# Editing a minibinder against an IclR-ED domain

The target is an IclR-ED domain-containing protein, and the sequence used here may represent just one domain of it. Its binding site spans β-strands and neighbouring helices and loops, mixing hydrophobic side chains with charged ones. The binder is an 81-residue miniprotein.

Target sequence: MKNIRNLTKQTCQMGILKEGNVLYLEKIDADNQVQLKSFIGTSYPAYATSLGKALLVDKSKNELKKLYPQAFQKITEKTLNNIEELYQELKIIKKNKIALESGEMNPQIECMAIGIEHKGKIIAAISISYLLYYSNEKFRETNKKILQEEKNKIEKELSFSFPDLDAIY

Starting binder sequence: PYKTFDELIKVIEEMKKFVRKNGLSRGIAPIPNGLIIFYKLDDEEELKVVVVHEMPDGKIYRLAAIFRGNTMIKLEIQELQ

The predicted pose of the binder on its target:
Amino acid sequence: MKNIRNLTKQTCQMGILKEGNVLYLEKIDADNQVQLKSFIGTSYPAYATSLGKALLVDKSKNELKKLYPQAFQKITEKTLNNIEELYQELKIIKKNKIALESGEMNPQIECMAIGIEHKGKIIAAISISYLLYYSNEKFRETNKKILQEEKNKIEKELSFSFPDLDAIY
Amino acid sequence: PYKTFDELIKVIEEMKKFVRKNGLSRGIAPIPNGLIIFYKLDDEEELKVVVVHEMPDGKIYRLAAIFRGNTMIKLEIQELQ
């Protein structure tokens, strides 16, 4: 079994959806000393992050309208403009089973993310973040494969019979 | 749902036991009102276990523990929301 730390050499993050935002829960730093500015407890608009887009993928347009009753905040010139653009992108993400976010939060950063499913629901998402400067088709495809393999390993381990954590109550 | 930090610490200890017994390297476990995350650190001896849980005060807390063997060598408690 391989893990993101050993394969990517890149910062890995995990988050959950809290209303219309991603709540960052974990950050696994790259082997190098270059650090991204996101931190544990950060809350960013889900429509502007790869993690958030992966978490939103199964939302209907009506559910998105309830999450975002106000106009989108344009964080960069590449940030999605409205719910219609988001919904169309979520359809593509659902088909491709990978979320990509290029320069929508930070013009120099690209993130790629995938949702972790349990019993047919997305319960969390994991991402790889890197400088947009390094991005190309081969780089993206390599990172996509690593995320897909990690998703499969995590979901296989979720099928384990964990001890009855409810009985600890 | 858990009501005290001591209960969450017990959950962390039980997850550590489960992870080591089954030789798991990383995972995510949903719990009522929360989530458990675990993974081995770079030296393979250290295990990180994180519980994220909404407490009765309505706030979300993150408890992150690092274990070396059976010993908890670090515990962080952080209010997220």

At the start, the binder's strands lie against target residues including M14, L23, L25 and E26, while its first helix meets target F162 and I168. All structures and binding effects described here are computed rather than measured. Each round edits the parent, meaning the best design so far, and is judged against it.

## Round 1: D42I/K48L

Binder D42, in a loop, forms a salt bridge with target R5, and binder K48, on strand 3, forms one with target E26. The D42I/K48L edits decrease the binder's predicted affinity.

I42 finds no stable partner, and L48 only grazes target E26. Hydrophobic side chains probably cannot replace the charge pairing, although the cost of each edit is unknown. The starting design remains the parent.

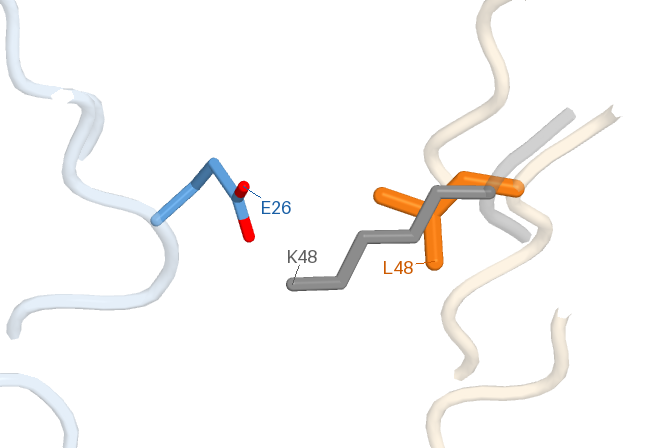
Binder edit K48L beside target E26, with the old side chain in gray, the new one in orange and the target in blue. Here and below, any dashes link polar atoms that lie close in one sampled model; the text counts only contacts that most of the models share.

## Round 2: R62F/Q78F

Binder R62, on strand 4, hydrogen-bonds to the backbone of target L25, pairs with target E26 and rests against target I40. Binder Q78, on strand 5, hydrogen-bonds to that isoleucine's backbone. Much weaker binding is computed for R62F/Q78F.

The variant cannot be placed reliably on the target, so its contacts are unknown. Phenylalanine can supply neither the charge nor these hydrogen bonds, a plausible reason for the joint loss. Neither edit is kept.

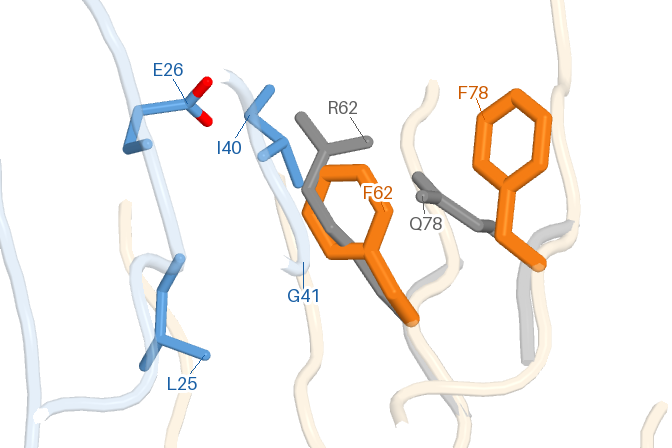
Binder edits R62F/Q78F laid onto the parent's pose, with target L25, E26, I40 and G41.

## Round 3: I37Q

Binder I37, on strand 2, sits against target M14 and L25. The modelled interaction of the I37Q variant loses strength against the parent.

Again the binding geometry is uncertain. A polar amide is probably a poor match for these hydrophobic neighbours, since it would give up water without gaining good hydrogen-bond partners. The parent stands.

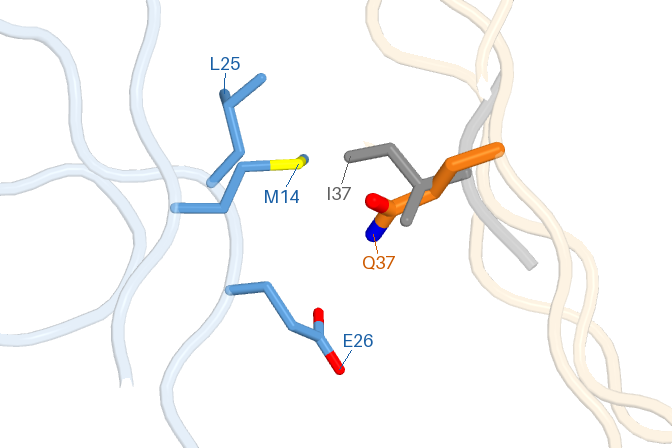
Binder edit I37Q with target M14, L25 and E26.

## Round 4: R26E/I60S

Binder R26, on strand 1, lies against target E150 and I154 and forms a salt bridge with the former. Binder I60, on strand 4, touches target K18 and L23. The predicted interaction benefits from R26E/I60S.

Binder E26 hydrogen-bonds to the backbone of target M1, K2 and N3, despite the nearby negative charge of target E150. Target K2 also gains hydrogen bonds with the binder backbone at K40 and L41, and a salt bridge with binder E44. Binder S60 only brushes target K18. Engaging the target's N-terminus may outweigh the lost packing, but neither edit is tested alone. Both enter the new parent.

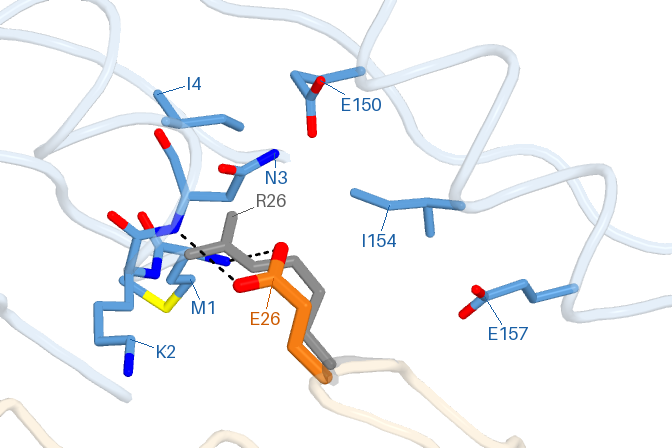
Binder edit R26E with target M1, K2, N3, E150 and I154.

## Round 5: F18Y

Binder F18, on helix 1, rests on target F162 and P163. The F18Y edit does not appreciably alter the binder's predicted affinity.

Y18 keeps those contacts and adds a hydrogen bond to the backbone of target S161, while binder I28 loses touch with target I116. The new bond may do little more than repay the cost of taking the hydroxyl out of water. The parent retains F18.

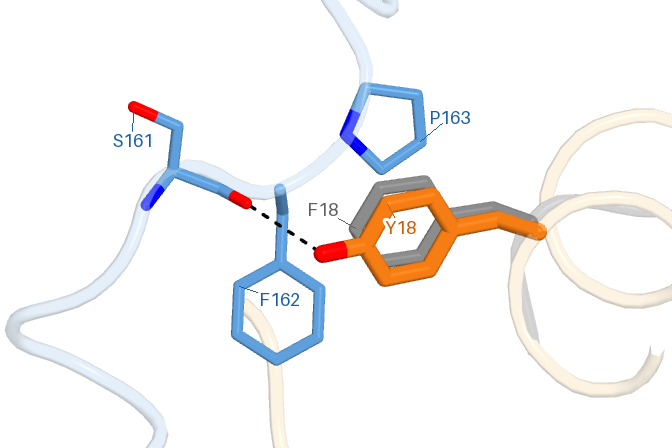
Binder edit F18Y with target S161, F162 and P163.

## Round 6: E26Y/P30Q

On strand 1, binder E26 bonds to the target's N-terminal backbone, and binder P30 contacts target H118 and I123. The computation gives much weaker binding for E26Y/P30Q.

Y26 leans on target I154 without the N-terminal hydrogen bonds, and Q30 retains only target H118. The missing bonds, the loss of proline's compact, rigid ring, or both could be responsible. The edits are dropped.

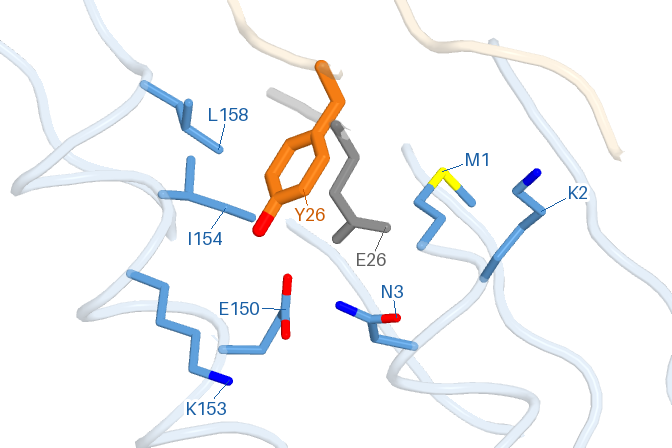
Binder edit E26Y with target M1, K2, N3, E150 and I154.

## Round 7: K40R

Binder K40, on strand 2, hydrogen-bonds to target K2 through its own backbone. The K40R variant is predicted to keep roughly the binding strength of the parent.

R40 makes the same bond. Exchanging one long, positive side chain for another probably matters little when the main chain makes the contact. K40 stays in the parent.

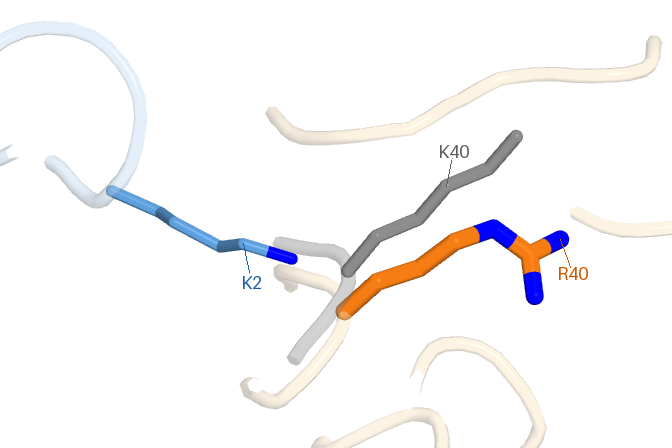
Binder edit K40R with target K2.

## Round 8: L80T

Binder L80, on strand 5, lies against target L23. The modelled interaction suffers greatly with L80T.

T80 still touches target L23. Elsewhere, binder E26 loses its bonds to the backbone of target K2 and N3, and binder P30 leaves target I123, while other packing appears. The smaller, more polar threonine may cover target L23 less well, but the contacts do not clearly explain so large a loss. The parent is unchanged.

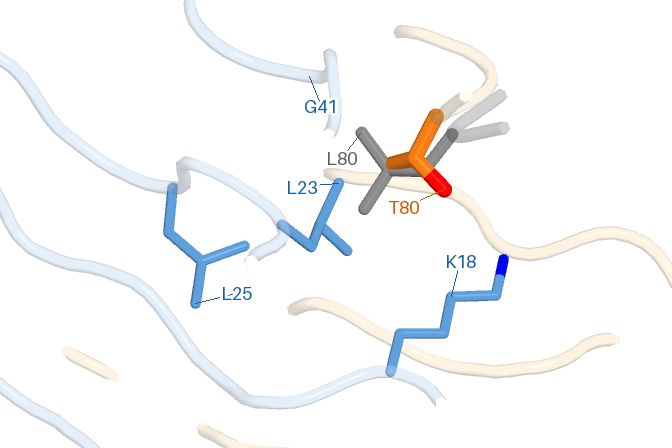
Binder edit L80T with target K18, L23, L25 and G41.

## Round 9: I37F

Binder I37 still contacts target M14 and L25 from strand 2. The I37F edit increases the binder's predicted affinity.

F37 keeps both partners and reaches target E26, and binder L35 replaces P30 against target I123. Taken with I37Q, this suggests a hydrophobic patch with room for a larger side chain. Binder E26 loses the same backbone bonds as in round 8, so their loss alone is unlikely to explain that earlier result. I37F is carried forward.

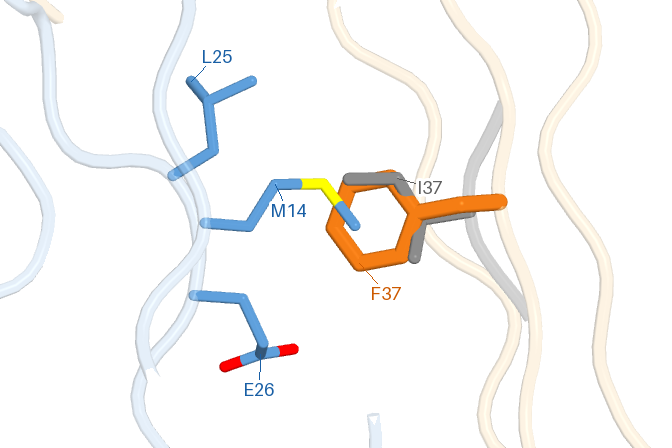
Binder edit I37F with target M14, L25 and E26.

## Round 10: E26M/K40I

Binder E26 now hydrogen-bonds to target N3 and the backbone of target M1, while the backbone of binder K40 bonds to target K2. Far weaker binding is computed for E26M/K40I.

M26 nestles against target M1 and I154 without those hydrogen bonds, and I40 scarcely reaches target K2, whose salt bridge switches from binder E44 to D42. Packing seems a poor substitute for polar contacts at the target's N-terminus, though the edits cannot be separated. Neither is kept.

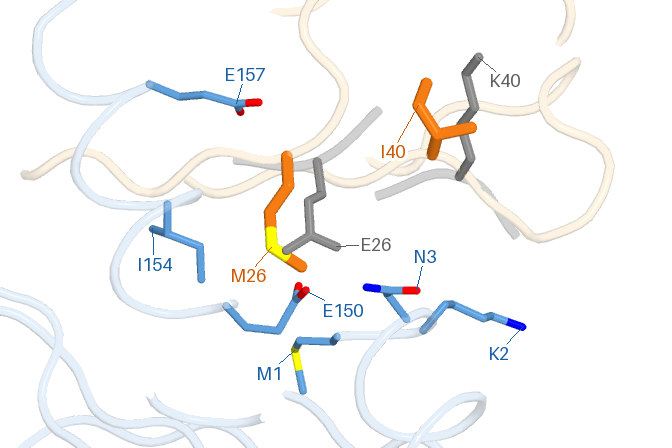
Binder edits E26M/K40I with target M1, K2, N3, E150 and I154.

## Round 11: Y39R

Binder Y39, on strand 2, lies across target E26 and I28 and hydrogen-bonds to the glutamate. The predicted interaction of the Y39R variant loses a great deal of strength against the parent.

R39 forms a salt bridge with target E26 and still touches target I28, but the backbone of binder K40 releases target K2. The ring probably provides a fit that flexible arginine cannot, and another positive charge may add little beside binder K48 and R62. The parent keeps Y39.

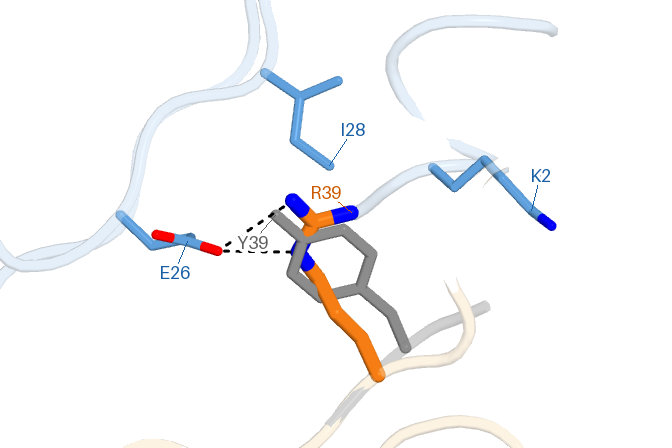
Binder edit Y39R with target K2, E26 and I28.

## Round 12: E26K/Q81S

Binder E26 bonds to target M1 and N3 close to the like-charged target E150. Binder Q81, ending strand 5, bonds through its backbone to target K18. The computed interaction suffers badly with E26K/Q81S.

K26 pairs with target E150, binder S25 and K26 bond to target E157, and S81 bonds to the backbone of target G41. However, binder K40 and L41 release target K2, and binder D42 loses target R5. As with the original arginine, pairing with target E150 may come at the expense of the N-terminal region, although Q81S could contribute. Both edits are discarded.

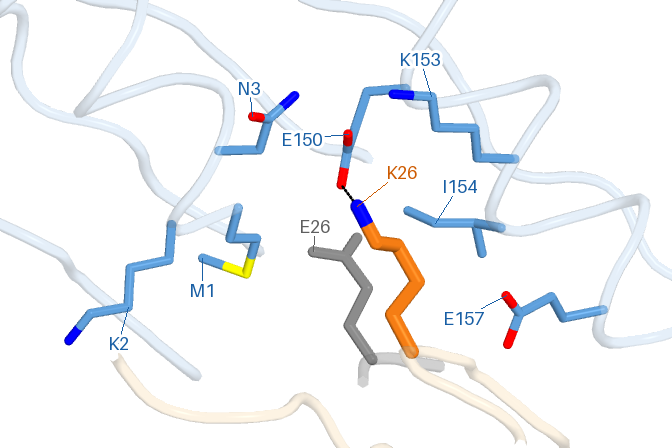
Binder edit E26K with target M1, K2, N3, E150, I154 and E157.

## Round 13: L80Y

Binder L80 touches target L23 from strand 5. The L80Y edit decreases the binder's expected affinity.

Y80 spreads over target L23, Y24, G41 and T42 and hydrogen-bonds to the backbone of target Y24. Meanwhile, binder Q78 loses its bond to the backbone of target I40. The bulky ring may disturb its neighbour, and together with L80T this suggests that leucine's size and shape suit the position. The parent stands.

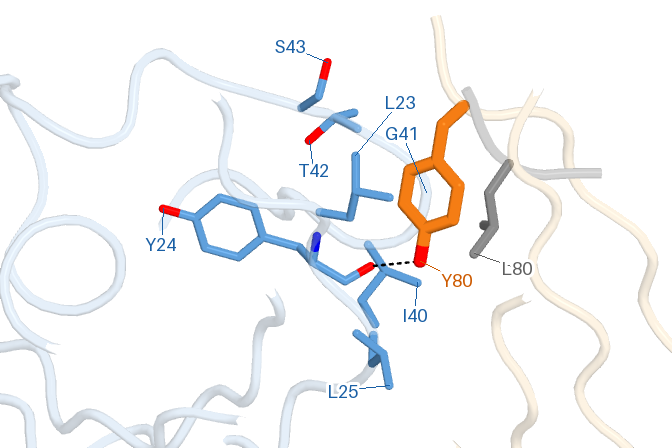
Binder edit L80Y with target L23, Y24, I40, G41 and T42.

## Round 14: E14K/I28V

Binder E14, on helix 1, touches target I168, and binder I28, on strand 1, contacts target M14 and I154. Tighter binding is computed for E14K/I28V.

K14 rests on target Y169, while V28 sits among target I116, I123 and I154. Binder L24, E26 and F38 gain packing against target E157, I154 and L158, respectively, although binder K40 loses its backbone bond. The smaller valine may let the sheet settle closer to this target helix, but the gain can be assigned only to the pair. Both edits are carried forward.

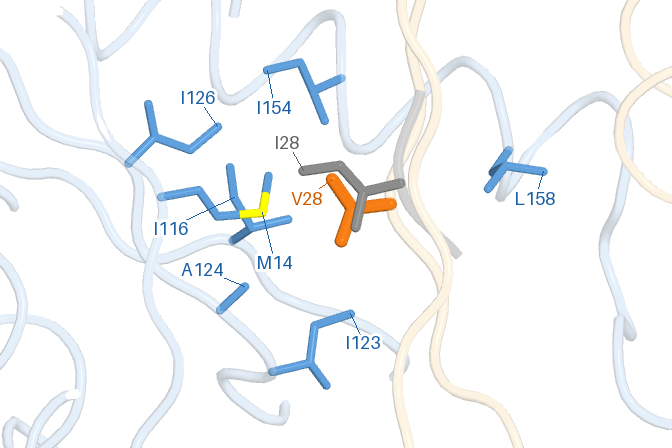
Binder edit I28V with target M14, I116, I123, I154 and L158.

## Round 15: L35I/V50H

Binder L35, on strand 2, contacts target I123, and binder V50, on strand 3, only skims target E26. The modelled interaction of the L35I/V50H variant loses much strength against the parent.

I35 still meets target I123, and H50 presses against target E26 and hydrogen-bonds to it, but binder F38 leaves target L158. Histidine may crowd the glutamate's other partners, or isoleucine's branching may shift the sheet; the contacts do not settle the cause. Neither edit is kept.

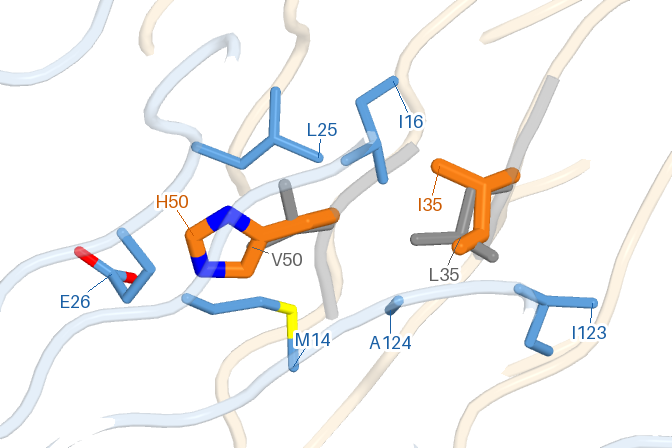
Binder edits L35I/V50H with target M14, I16, L25, E26 and I123.

## What the target wants from a binder

The best design comes from round 14 and carries E14K/R26E/I28V/I37F/I60S. It is predicted to bind far better than the starting design, and its interface is modelled with confidence.

Final binder sequence: PYKTFDELIKVIEKMKKFVRKNGLSEGVAPIPNGLIFFYKLDDEEELKVVVVHEMPDGKSYRLAAIFRGNTMIKLEIQELQ

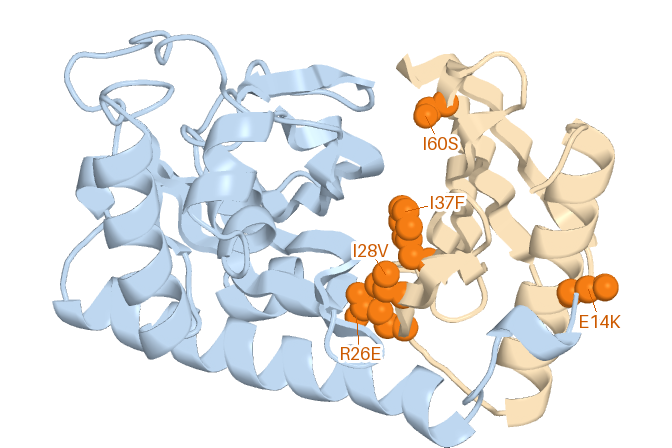
The final complex, with the target in pale blue, the binder in pale orange and the side chains that differ from the start as orange spheres.

The predictions favor well-fitted hydrophobic side chains along the binder's sheet: phenylalanine at 37 over target M14 and L25, leucine at 80 against target L23, and tyrosine at 39 across target E26 and I28. Valine at binder position 28 is favored in combination with lysine at 14, while position 18 accepts either phenylalanine or tyrosine.

Around this packing, they favor specific polar contacts. Binder K48 and R62 pair with target E26, binder D42 pairs with target R5, and binder R62 and Q78 bond to the target backbone. Glutamate at binder position 26, introduced alongside serine at 60, engages the target's N-terminus. All these polar preferences rest on paired edits, so each is less certain individually.

The predictions argue against replacing those polar residues with hydrophobic ones, and against glutamine at binder position 37, arginine at 39, threonine or tyrosine at 80, and the L35I/V50H pair. An added salt bridge or hydrogen bond is no guarantee of tighter predicted binding, particularly when existing contacts are lost along the way.